# Antibody Fv variants against a Pseudodesulfovibrio hemerythrin-like protein

The target was a hemerythrin-like metal-binding protein from Pseudodesulfovibrio.

Target sequence: MGLIDWDETMSVGVEEIDIQHRQLILLVNESYEALQRHDEDKIPALLEKMKEYAAVHFETEESYMKRNNYPGLEAHKLKHVRFKKDVEEFQQKKYEKTNLSKLFVYLSRWLTRHIMDEDKRYTVYMRSKA

Starting heavy (HC) and light (LC) variable domains, each numbered sequentially: VH: EVQLVESGGGLVQPGGSLRLSCAASGFTFSSYTMHWVRQATGKGLEWVSGINPLGGTFYPDSVKGRFTISRENAKNSLYLQMNSLRAGDTAVYYCARDEADEDLEGIIMDVWGQGTTVTVSS VL: DIQMTQSPSTLSASVGDRVTITCRASQSIDDELAWYQQKPGKAPKLLIYKASNLQSGVPSRFSGSGSGTEFTLTISSLQPDDFATYYCKQDLLPPTFGQGTKVEIK

A model of the two together, with the target as the first chain:
Amino acid sequence: MGLIDWDETMSVGVEEIDIQHRQLILLVNESYEALQRHDEDKIPALLEKMKEYAAVHFETEESYMKRNNYPGLEAHKLKHVRFKKDVEEFQQKKYEKTNLSKLFVYLSRWLTRHIMDEDKRYTVYMRSKA
Amino acid sequence: EVQLVESGGGLVQPGGSLRLSCAASGFTFSSYTMHWVRQATGKGLEWVSGINPLGGTFYPDSVKGRFTISRENAKNSLYLQMNSLRAGDTAVYYCARDEADEDLEGIIMDVWGQGTTVTVSS
Amino acid sequence: DIQMTQSPSTLSASVGDRVTITCRASQSIDDELAWYQQKPGKAPKLLIYKASNLQSGVPSRFSGSGSGTEFTLTISSLQPDDFATYYCKQDLLPPTFGQGTKVEIK
């Protein structure tokens, strides 16, 4: 069982964003499963892939928000910057069980808020413009 | 006021099944990771399961495959399905809320229910 | 899993005493430690989180310190309401508890 199980209640109503959320979840789950199998050697490469994909995803989200004049764009960008800094700070630490457990709790909480609060607020805004 | 109320405990034979419920109120249930923690009579506390808002579930080896945590966010309800029960599962079972502050990196159970008692009689 | 060991298992004290309880982790947990108080027939109550942060509503006579593998809960002047069992818990996944320290009337 992964750290996050996708279901349709997590959809934000934008197909490209939903696909990207699913891919982030897969990378996070793969990293978590590697920890559970004691394959910690695989986690640095997976975390780097997750970070790179998150950057692509954030650019996509910010582009949608900018094109649609979302008033929350700048606040949302700051959360993306904070995430990148937090992951980079983790990458400078030893990849040992204590630090990895902190990372997975952080990722679980961050993705929850990102998908269920932040991105859904954007789609509610887009519906109100209709 | 934040409140958690467990129910569904009782007496059950070894090999039997039981479903526990936890009713939450006073907070946005759908935003929080939730846990079950148990305590056998006169013993310490043992974490049993967790579920995050996105449905990811967590189990220690002692209950993996036998217990299933689930939630209904629309009903502010948390559940624990317990199968293949053993005498060692006899305990008070607590529902607990995990802190949702993104500045905190640990599992921090800040609100607890009063517990429901499960007795597995051999 | 990270094993948490508390010392002492039972402690006898009088009102007004300074009480110290220690908790040791089997490996470093940085500051990811919480302290809980439990009275008979009641649920645990969070006292301290992240080793040293006092939970809202908890009296200031409680304090926590430590990092890495060694942690301490201190009650500066024991009150009648403080006779209880105290548990440390490490906050990593999977979370684990110490076996408890019962603080009794001397």
């Amino acid at each position: 069982m992964g750290l996050i199980d996708w279901d349709e209640t997590m959809s934000v109503g934008v197909e490209e964003i939903d696909i990207q959320h699913r891919q982030l979840i897969l990378l996070v789950n793969e990293s978590y499963e590697a920890l559970q199998r004691h394959d910690e050697d695989k986690i640095p490469a997976l975390l780097e892939k997750m970070k790179e994909y998150a950057a692509v995803h954030f650019e996509t989200e910010e582009s949608y928000m900018k094109r649609n004049n979302y008033p929350g764009l700048e606040a949302h960008k700051l959360k993306h910057v904070r995430f990148k800094k937090d992951v980079e700070e983790f990458q400078q630490k030893k990849y040992e069980k204590t630090n990895l457990s902190k990372l997975f709790v952080y990722l679980s909480r961050w993705l929850t808020r990102h998908i269920m609060d932040e991105d859904k607020r954007y789609t509610v805004y887009m519906r109100s413009k209709a | 006021e934040v409140q958690l109320v467990e129910s569904g405990g009782g007496l059950v034979q070894p090999g039997g099944s039981l479903r526990l419920s936890c009713a939450a109120s006073g907070f946005t249930f759908s935003s929080y990771t939730m846990h079950w923690v148990r305590q056998a009579t006169g013993k310490g506390l043992e974490w049993v399961s967790g579920i995050n808002p996105l449905g990811g579930t967590f189990y220690p080896d002692s209950v993996k495959g036998r217990f299933t945590i689930s939630r209904e966010n629309a009903k502010n309800s948390l559940y624990l399905q317990m199968n293949s029960l053993r005498a060692g599962d006899t305990a008070v079972y607590y529902c607990a809320r995990d802190e949702a502050d993104e500045d905190l990196e640990g599992i921090i159970m800040d609100v607890w229910g009063q517990g429901t008692t499960v007795t597995v009689s051999s | 899993d990270i094993q948490m060991t508390q010392s002492p298992s039972t402690l006898s004290a009088s009102v007004g005493d300074r009480v110290t309880i220690t908790c040791r982790a089997s490996q470093s947990i940085d500051d990811e430690l919480a302290w809980y108080q439990q009275k008979p027939g009641k649920a645990p109550k969070l006292l301290i989180y992240k080793a040293s942060n006092l939970q809202s509503g908890v009296p200031s006579r409680f304090s926590g310190s430590g990092s890495g593998t060694e942690f301490t809960l201190t009650i500066s002047s024991l009150q009648p309401d403080d006779f209880a069992t105290y548990y440390c818990k490490q906050d990593l996944l999977p979370p684990t508890f110490g076996q408890g320290t019962k603080v009794e009337i001397k």

All structures and mutation effects were computational predictions, not measurements.

## CDR-H2 and its surroundings

The first variant combined HC G56→R/E105→M. HC G56 grazed target G2, L3, I4 and D5, while HC E105 in CDR-H3 packed against target K102. The pair ranked worse than the starting design, which remained the baseline. No reliable complex was predicted. Arginine may have crowded the target's N-terminal loop, or methionine may have removed a useful charge near K102.

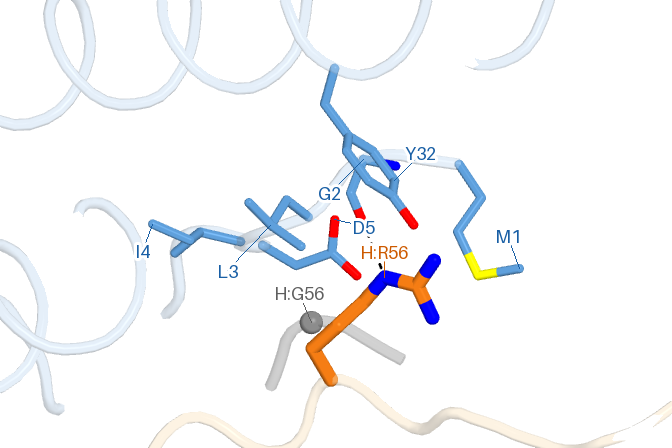
HC G56→R beside target residues M1 to D5 and Y32, with the old side chain gray, the new one orange and the target's residues blue. The close-ups each come from a single predicted structure, whose polar contacts are dashed; a bond that most other predictions lack is treated as absent in the text.

HC P53→V replaced a proline that rested on target T112. This variant ranked lower, and its placement on the target was uncertain. Proline restricts the backbone, so it may have held CDR-H2 in a shape that valine could not maintain.

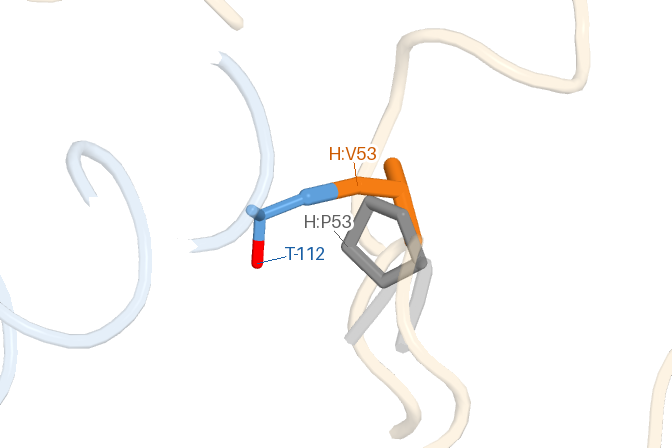
HC P53→V near target T112.

HC G55→F/G106→M enlarged two glycines: G55 lay at the edge of target D5, and the backbone of G106 hydrogen-bonded to target R109. The variant underperformed in silico and gave no dependable binding geometry. Either site may have needed glycine's small size or backbone freedom.

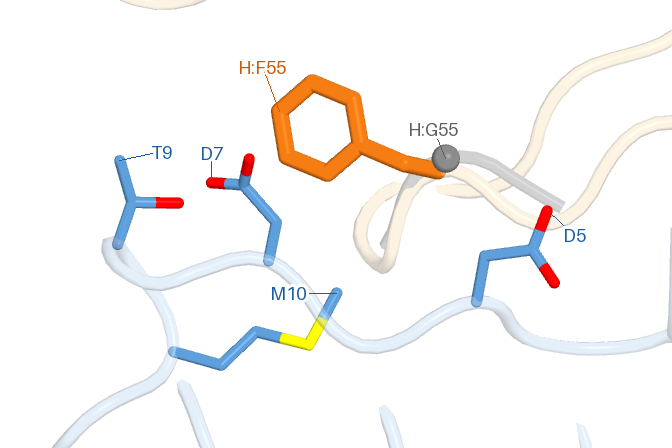
HC G55→F with target D5, D7, T9 and M10.

## Along the target from T98 to M116

LC I29→S changed a CDR-L1 residue that only brushed target T98. It ranked below the baseline, without a well-defined complex. So light a contact hardly explained the result, but isoleucine here commonly anchors the loop in the antibody's core, a role serine would fill poorly.

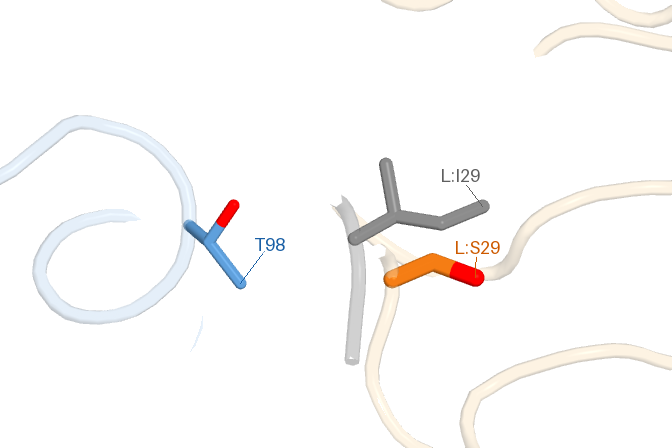
LC I29→S near target T98.

HC L54→S/I108→D made two hydrophobic residues polar. L54 packed among target I4, M10, T112 and M116, whereas HC I108 had only marginal contact with target R109. Weaker binding was predicted, and the Fv could not be placed with confidence. Loss of the leucine's packing was a plausible cause, although the new aspartate could also have disturbed CDR-H3.

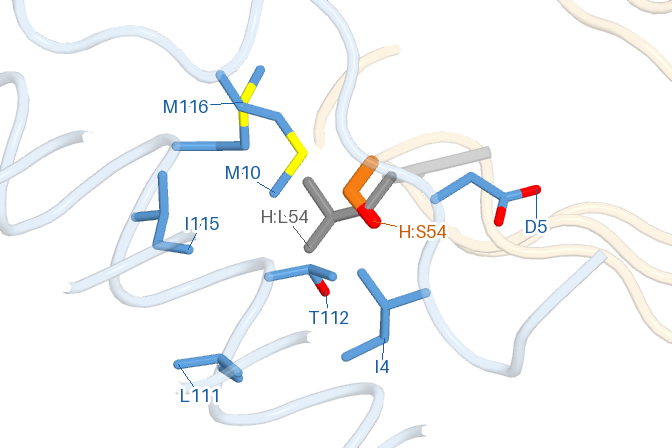
HC L54→S among target I4, M10, L111, T112, I115 and M116.

HC E105→R reversed the charge of the residue lying against target K102. The variant ranked worse, and the prediction did not settle on a trustworthy arrangement. With target K102 and R109 nearby, an acid probably suited this site, consistent with the earlier variant containing methionine here.

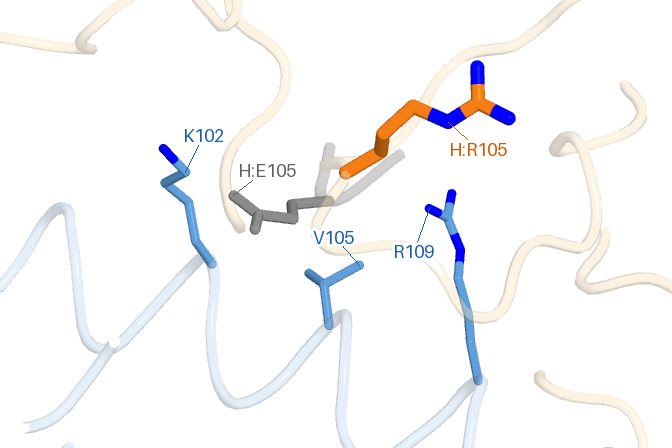
HC E105→R with target K102, V105 and R109.

HC D101→Y altered a CDR-H3 aspartate in glancing contact with target R109. It too ranked lower and left the complex uncertain. The sparse original contact offered little explanation, though tyrosine added bulk and removed negative charge near a basic surface.

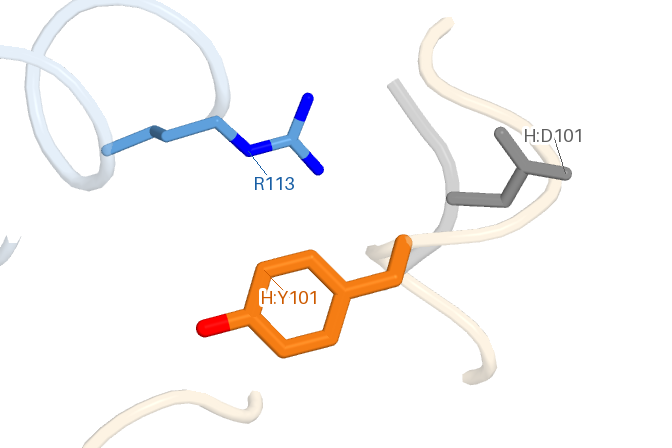
HC D101→Y near target R113.

## Around target L3, Y32 and R109

HC N52→F replaced a CDR-H2 asparagine that hydrogen-bonded to target S108 and the backbone of target L3. The variant was predicted to bind far more tightly and became the baseline. The phenylalanine packed against the same residues, HC G56 formed a backbone hydrogen bond with L3, and LC L93 gained contact with target V105. Packing of HC F58 on L3 and of LC D30 on target K102 was lost. The ring probably filled the space between the N-terminal loop and the S108 helix better than the amide had, outweighing the lost side-chain hydrogen bonds.

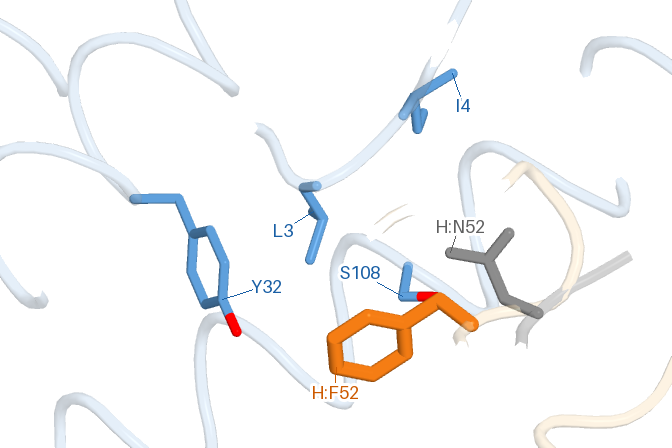
HC N52→F with target L3, I4, Y32 and S108.

On this background, HC L104→D changed a residue whose backbone hydrogen-bonded to target R109. It ranked worse than the baseline. That bond persisted and HC F52 gained packing on target V105, but the aspartate formed no salt bridge, and LC S28 lost its backbone hydrogen bond to target T98. Further negative charge in an already acidic loop may have brought no benefit without a partner.

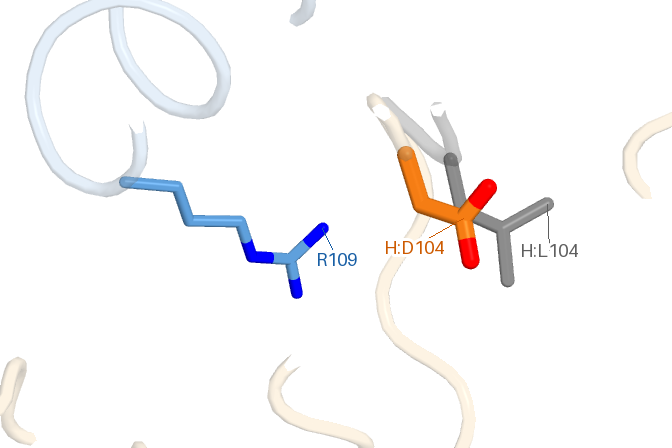
HC L104→D beside target R109.

HC F58→I substituted a CDR-H2 ring that now only skimmed target Y32. The variant underperformed in silico. Isoleucine kept a similarly faint contact, so the contacts did not account for the difference.

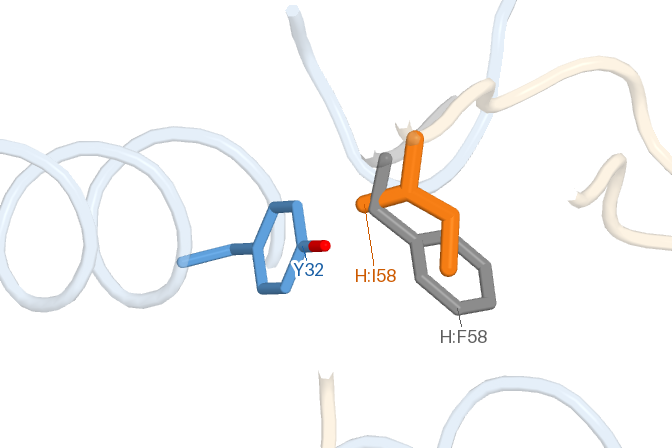
HC F58→I near target Y32.

HC F52→N/L104→F restored the original asparagine in place of the ring packed on target L3 and S108, and changed the leucine whose backbone bonded to target R109. The combination ranked far lower, with no credible complex. The reversion undid a large gain and could explain much of the drop, leaving the effect of F104 unresolved.

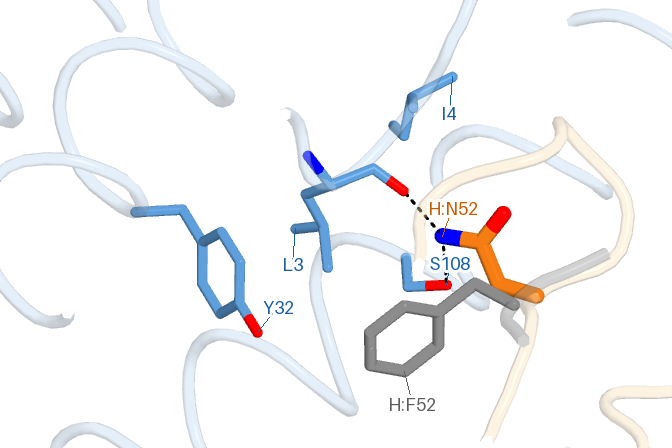
HC F52→N with target L3, I4, Y32 and S108.

## CDR-H1 and the light chain

LC L92→G removed a CDR-L3 side chain that packed against target T98, S101 and K102. Binding was predicted to be much weaker, and no reliable orientation emerged. Glycine probably left a gap against this helix while also loosening the loop.

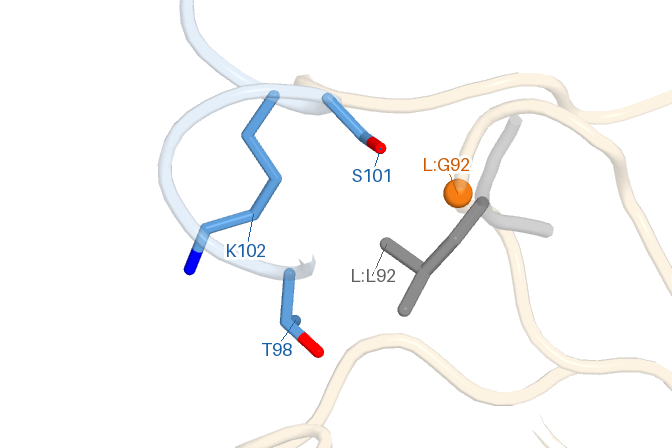
LC L92→G with target T98, S101 and K102.

HC S31→R/LC N53→T changed residues in CDR-H1 and CDR-L2, neither of which had consistent target contact. The pair outperformed the baseline in silico, and both mutations were carried forward. HC R31 packed against target M116 and D117 and formed a salt bridge with D117, while LC T53 made no stable contact. The arginine's reach to an acidic residue was the likelier explanation, but neither mutation was tested alone.

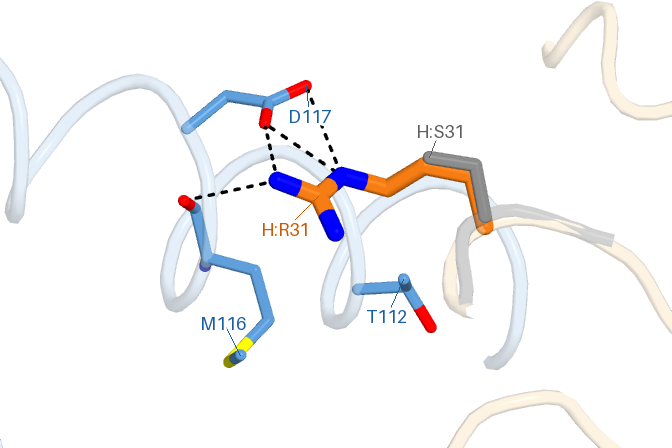
HC S31→R with target T112, M116 and D117.

LC P94→F replaced a CDR-L3 proline that had no persistent contact with the target. It ranked higher and became the new baseline. The phenylalanine also lacked a steady contact, so any benefit may have been indirect, perhaps through the positioning of LC L92 and L93.

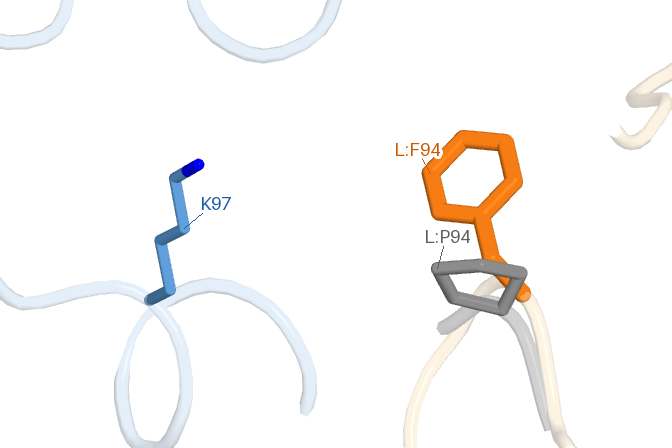
LC P94→F near target K97.

## Between the N-terminal segment and the S108 helix

HC L54→I exchanged the leucine for its isomer. In this baseline, L54 packed on target I4, M10, T112 and M116 and shared a backbone hydrogen bond with target D5. The variant ranked far worse. Isoleucine kept these contacts except for M116, and LC K50 came close to the like-charged target K102. Branching nearer the backbone probably fitted the site poorly, suggesting that shape mattered beyond hydrophobicity.

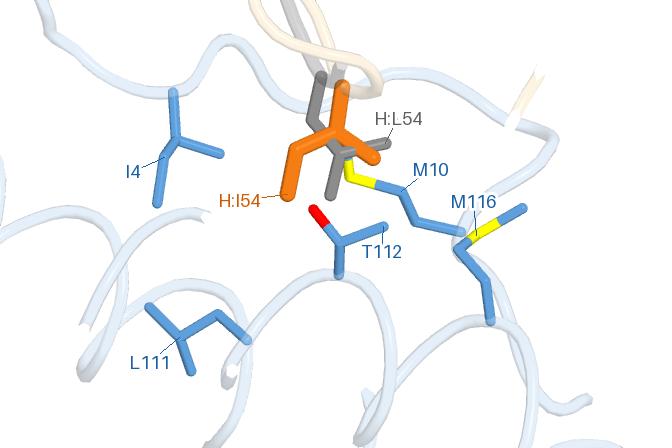
HC L54→I among target I4, M10, L111, T112 and M116.

HC L54→Y put an aromatic ring in place of the same leucine, between target I4, M10, T112 and M116. This variant was predicted to bind more weakly than the baseline. Tyrosine retained the D5 backbone bond and packed on M10, T112 and M116, but not I4. HC F52 also lost its packing on target Y32, as did HC P53 on T112, suggesting that the larger ring displaced the loop.

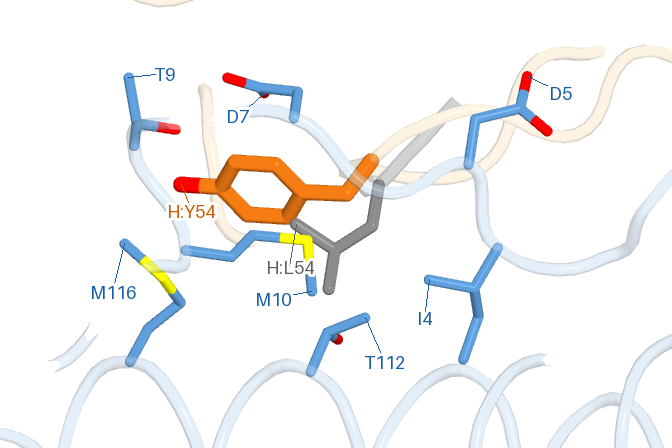
HC L54→Y with target I4, D5, M10, T112 and M116.

HC F52→V/LC S28→G shortened two residues. HC F52 packed on target L3, Y32 and S108, and the backbone of LC S28 hydrogen-bonded to target T98. The variant ranked lower, and the baseline was retained. Glycine preserved the T98 bond, but valine packed only on L3. New contacts of HC L54 with target L111 and of the HC D101 backbone with target R109 evidently did not compensate. Reduced packing at HC 52 was the more apparent cause, although added flexibility at LC 28 could have contributed.

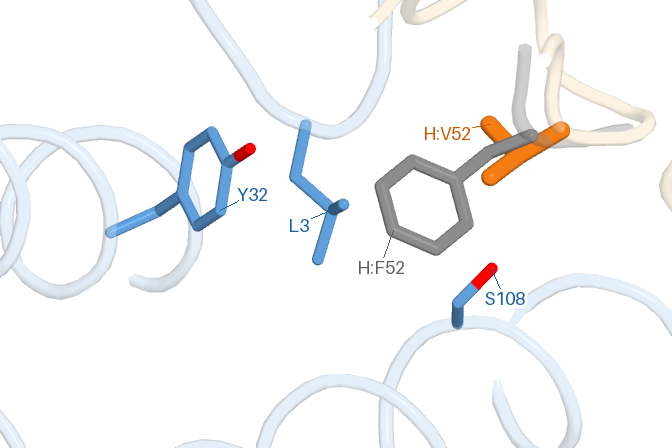
HC F52→V with target L3, Y32 and S108.

## The interface as a whole

The best design carried HC S31→R/N52→F and LC N53→T/P94→F. It ranked far better than the starting design, and its interface was predicted with confidence.

Final sequence: VH: EVQLVESGGGLVQPGGSLRLSCAASGFTFSRYTMHWVRQATGKGLEWVSGIFPLGGTFYPDSVKGRFTISRENAKNSLYLQMNSLRAGDTAVYYCARDEADEDLEGIIMDVWGQGTTVTVSS VL: DIQMTQSPSTLSASVGDRVTITCRASQSIDDELAWYQQKPGKAPKLLIYKASTLQSGVPSRFSGSGSGTEFTLTISSLQPDDFATYYCKQDLLFPTFGQGTKVEIK

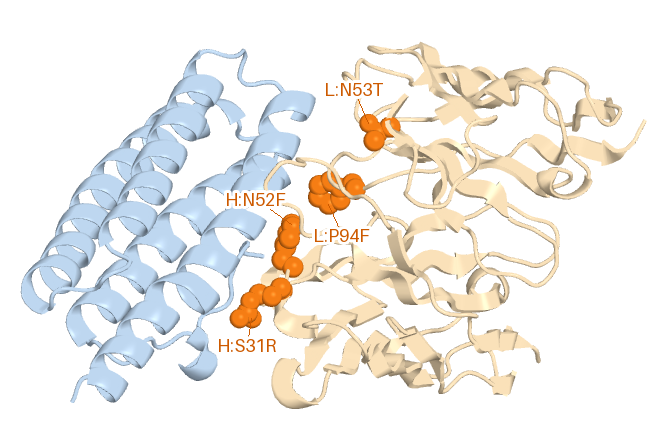
The final complex, with the target pale blue, the binder pale orange and side chains that differ from the start shown as orange spheres.

The predictions favored closely fitted nonpolar residues in CDR-H2: phenylalanine at HC 52 against target L3, Y32 and S108, proline at HC 53 against T112, and leucine at HC 54 among I4, M10, T112 and M116. Backbone hydrogen bonds from HC L54 and G56 to target D5 and L3 accompanied this packing.

Along the target's basic surface, the models favored keeping acidic partners: HC D98 for R109, HC E102 for R113, and HC E105 with LC D30 and E32 around K102. Target R109 also bonded to the backbones of HC E99, L104 and G106. Acidic target D117 appeared to suit arginine at HC 31, although that evidence came from a double mutation. On the light chain, leucines at LC 92 and 93 covered target T98, S101 and V105, and phenylalanine was preferred to proline at LC 94 for reasons the contacts did not reveal.

The predictions disfavored reshaping HC L54, shrinking HC F52 or LC L92, placing positive charge at HC 105, and adding an unpaired acid at HC 104. They also argued for caution with the CDR glycines and with lightly contacting residues such as LC I29, HC F58 and HC D101, which may support the loops that meet the target.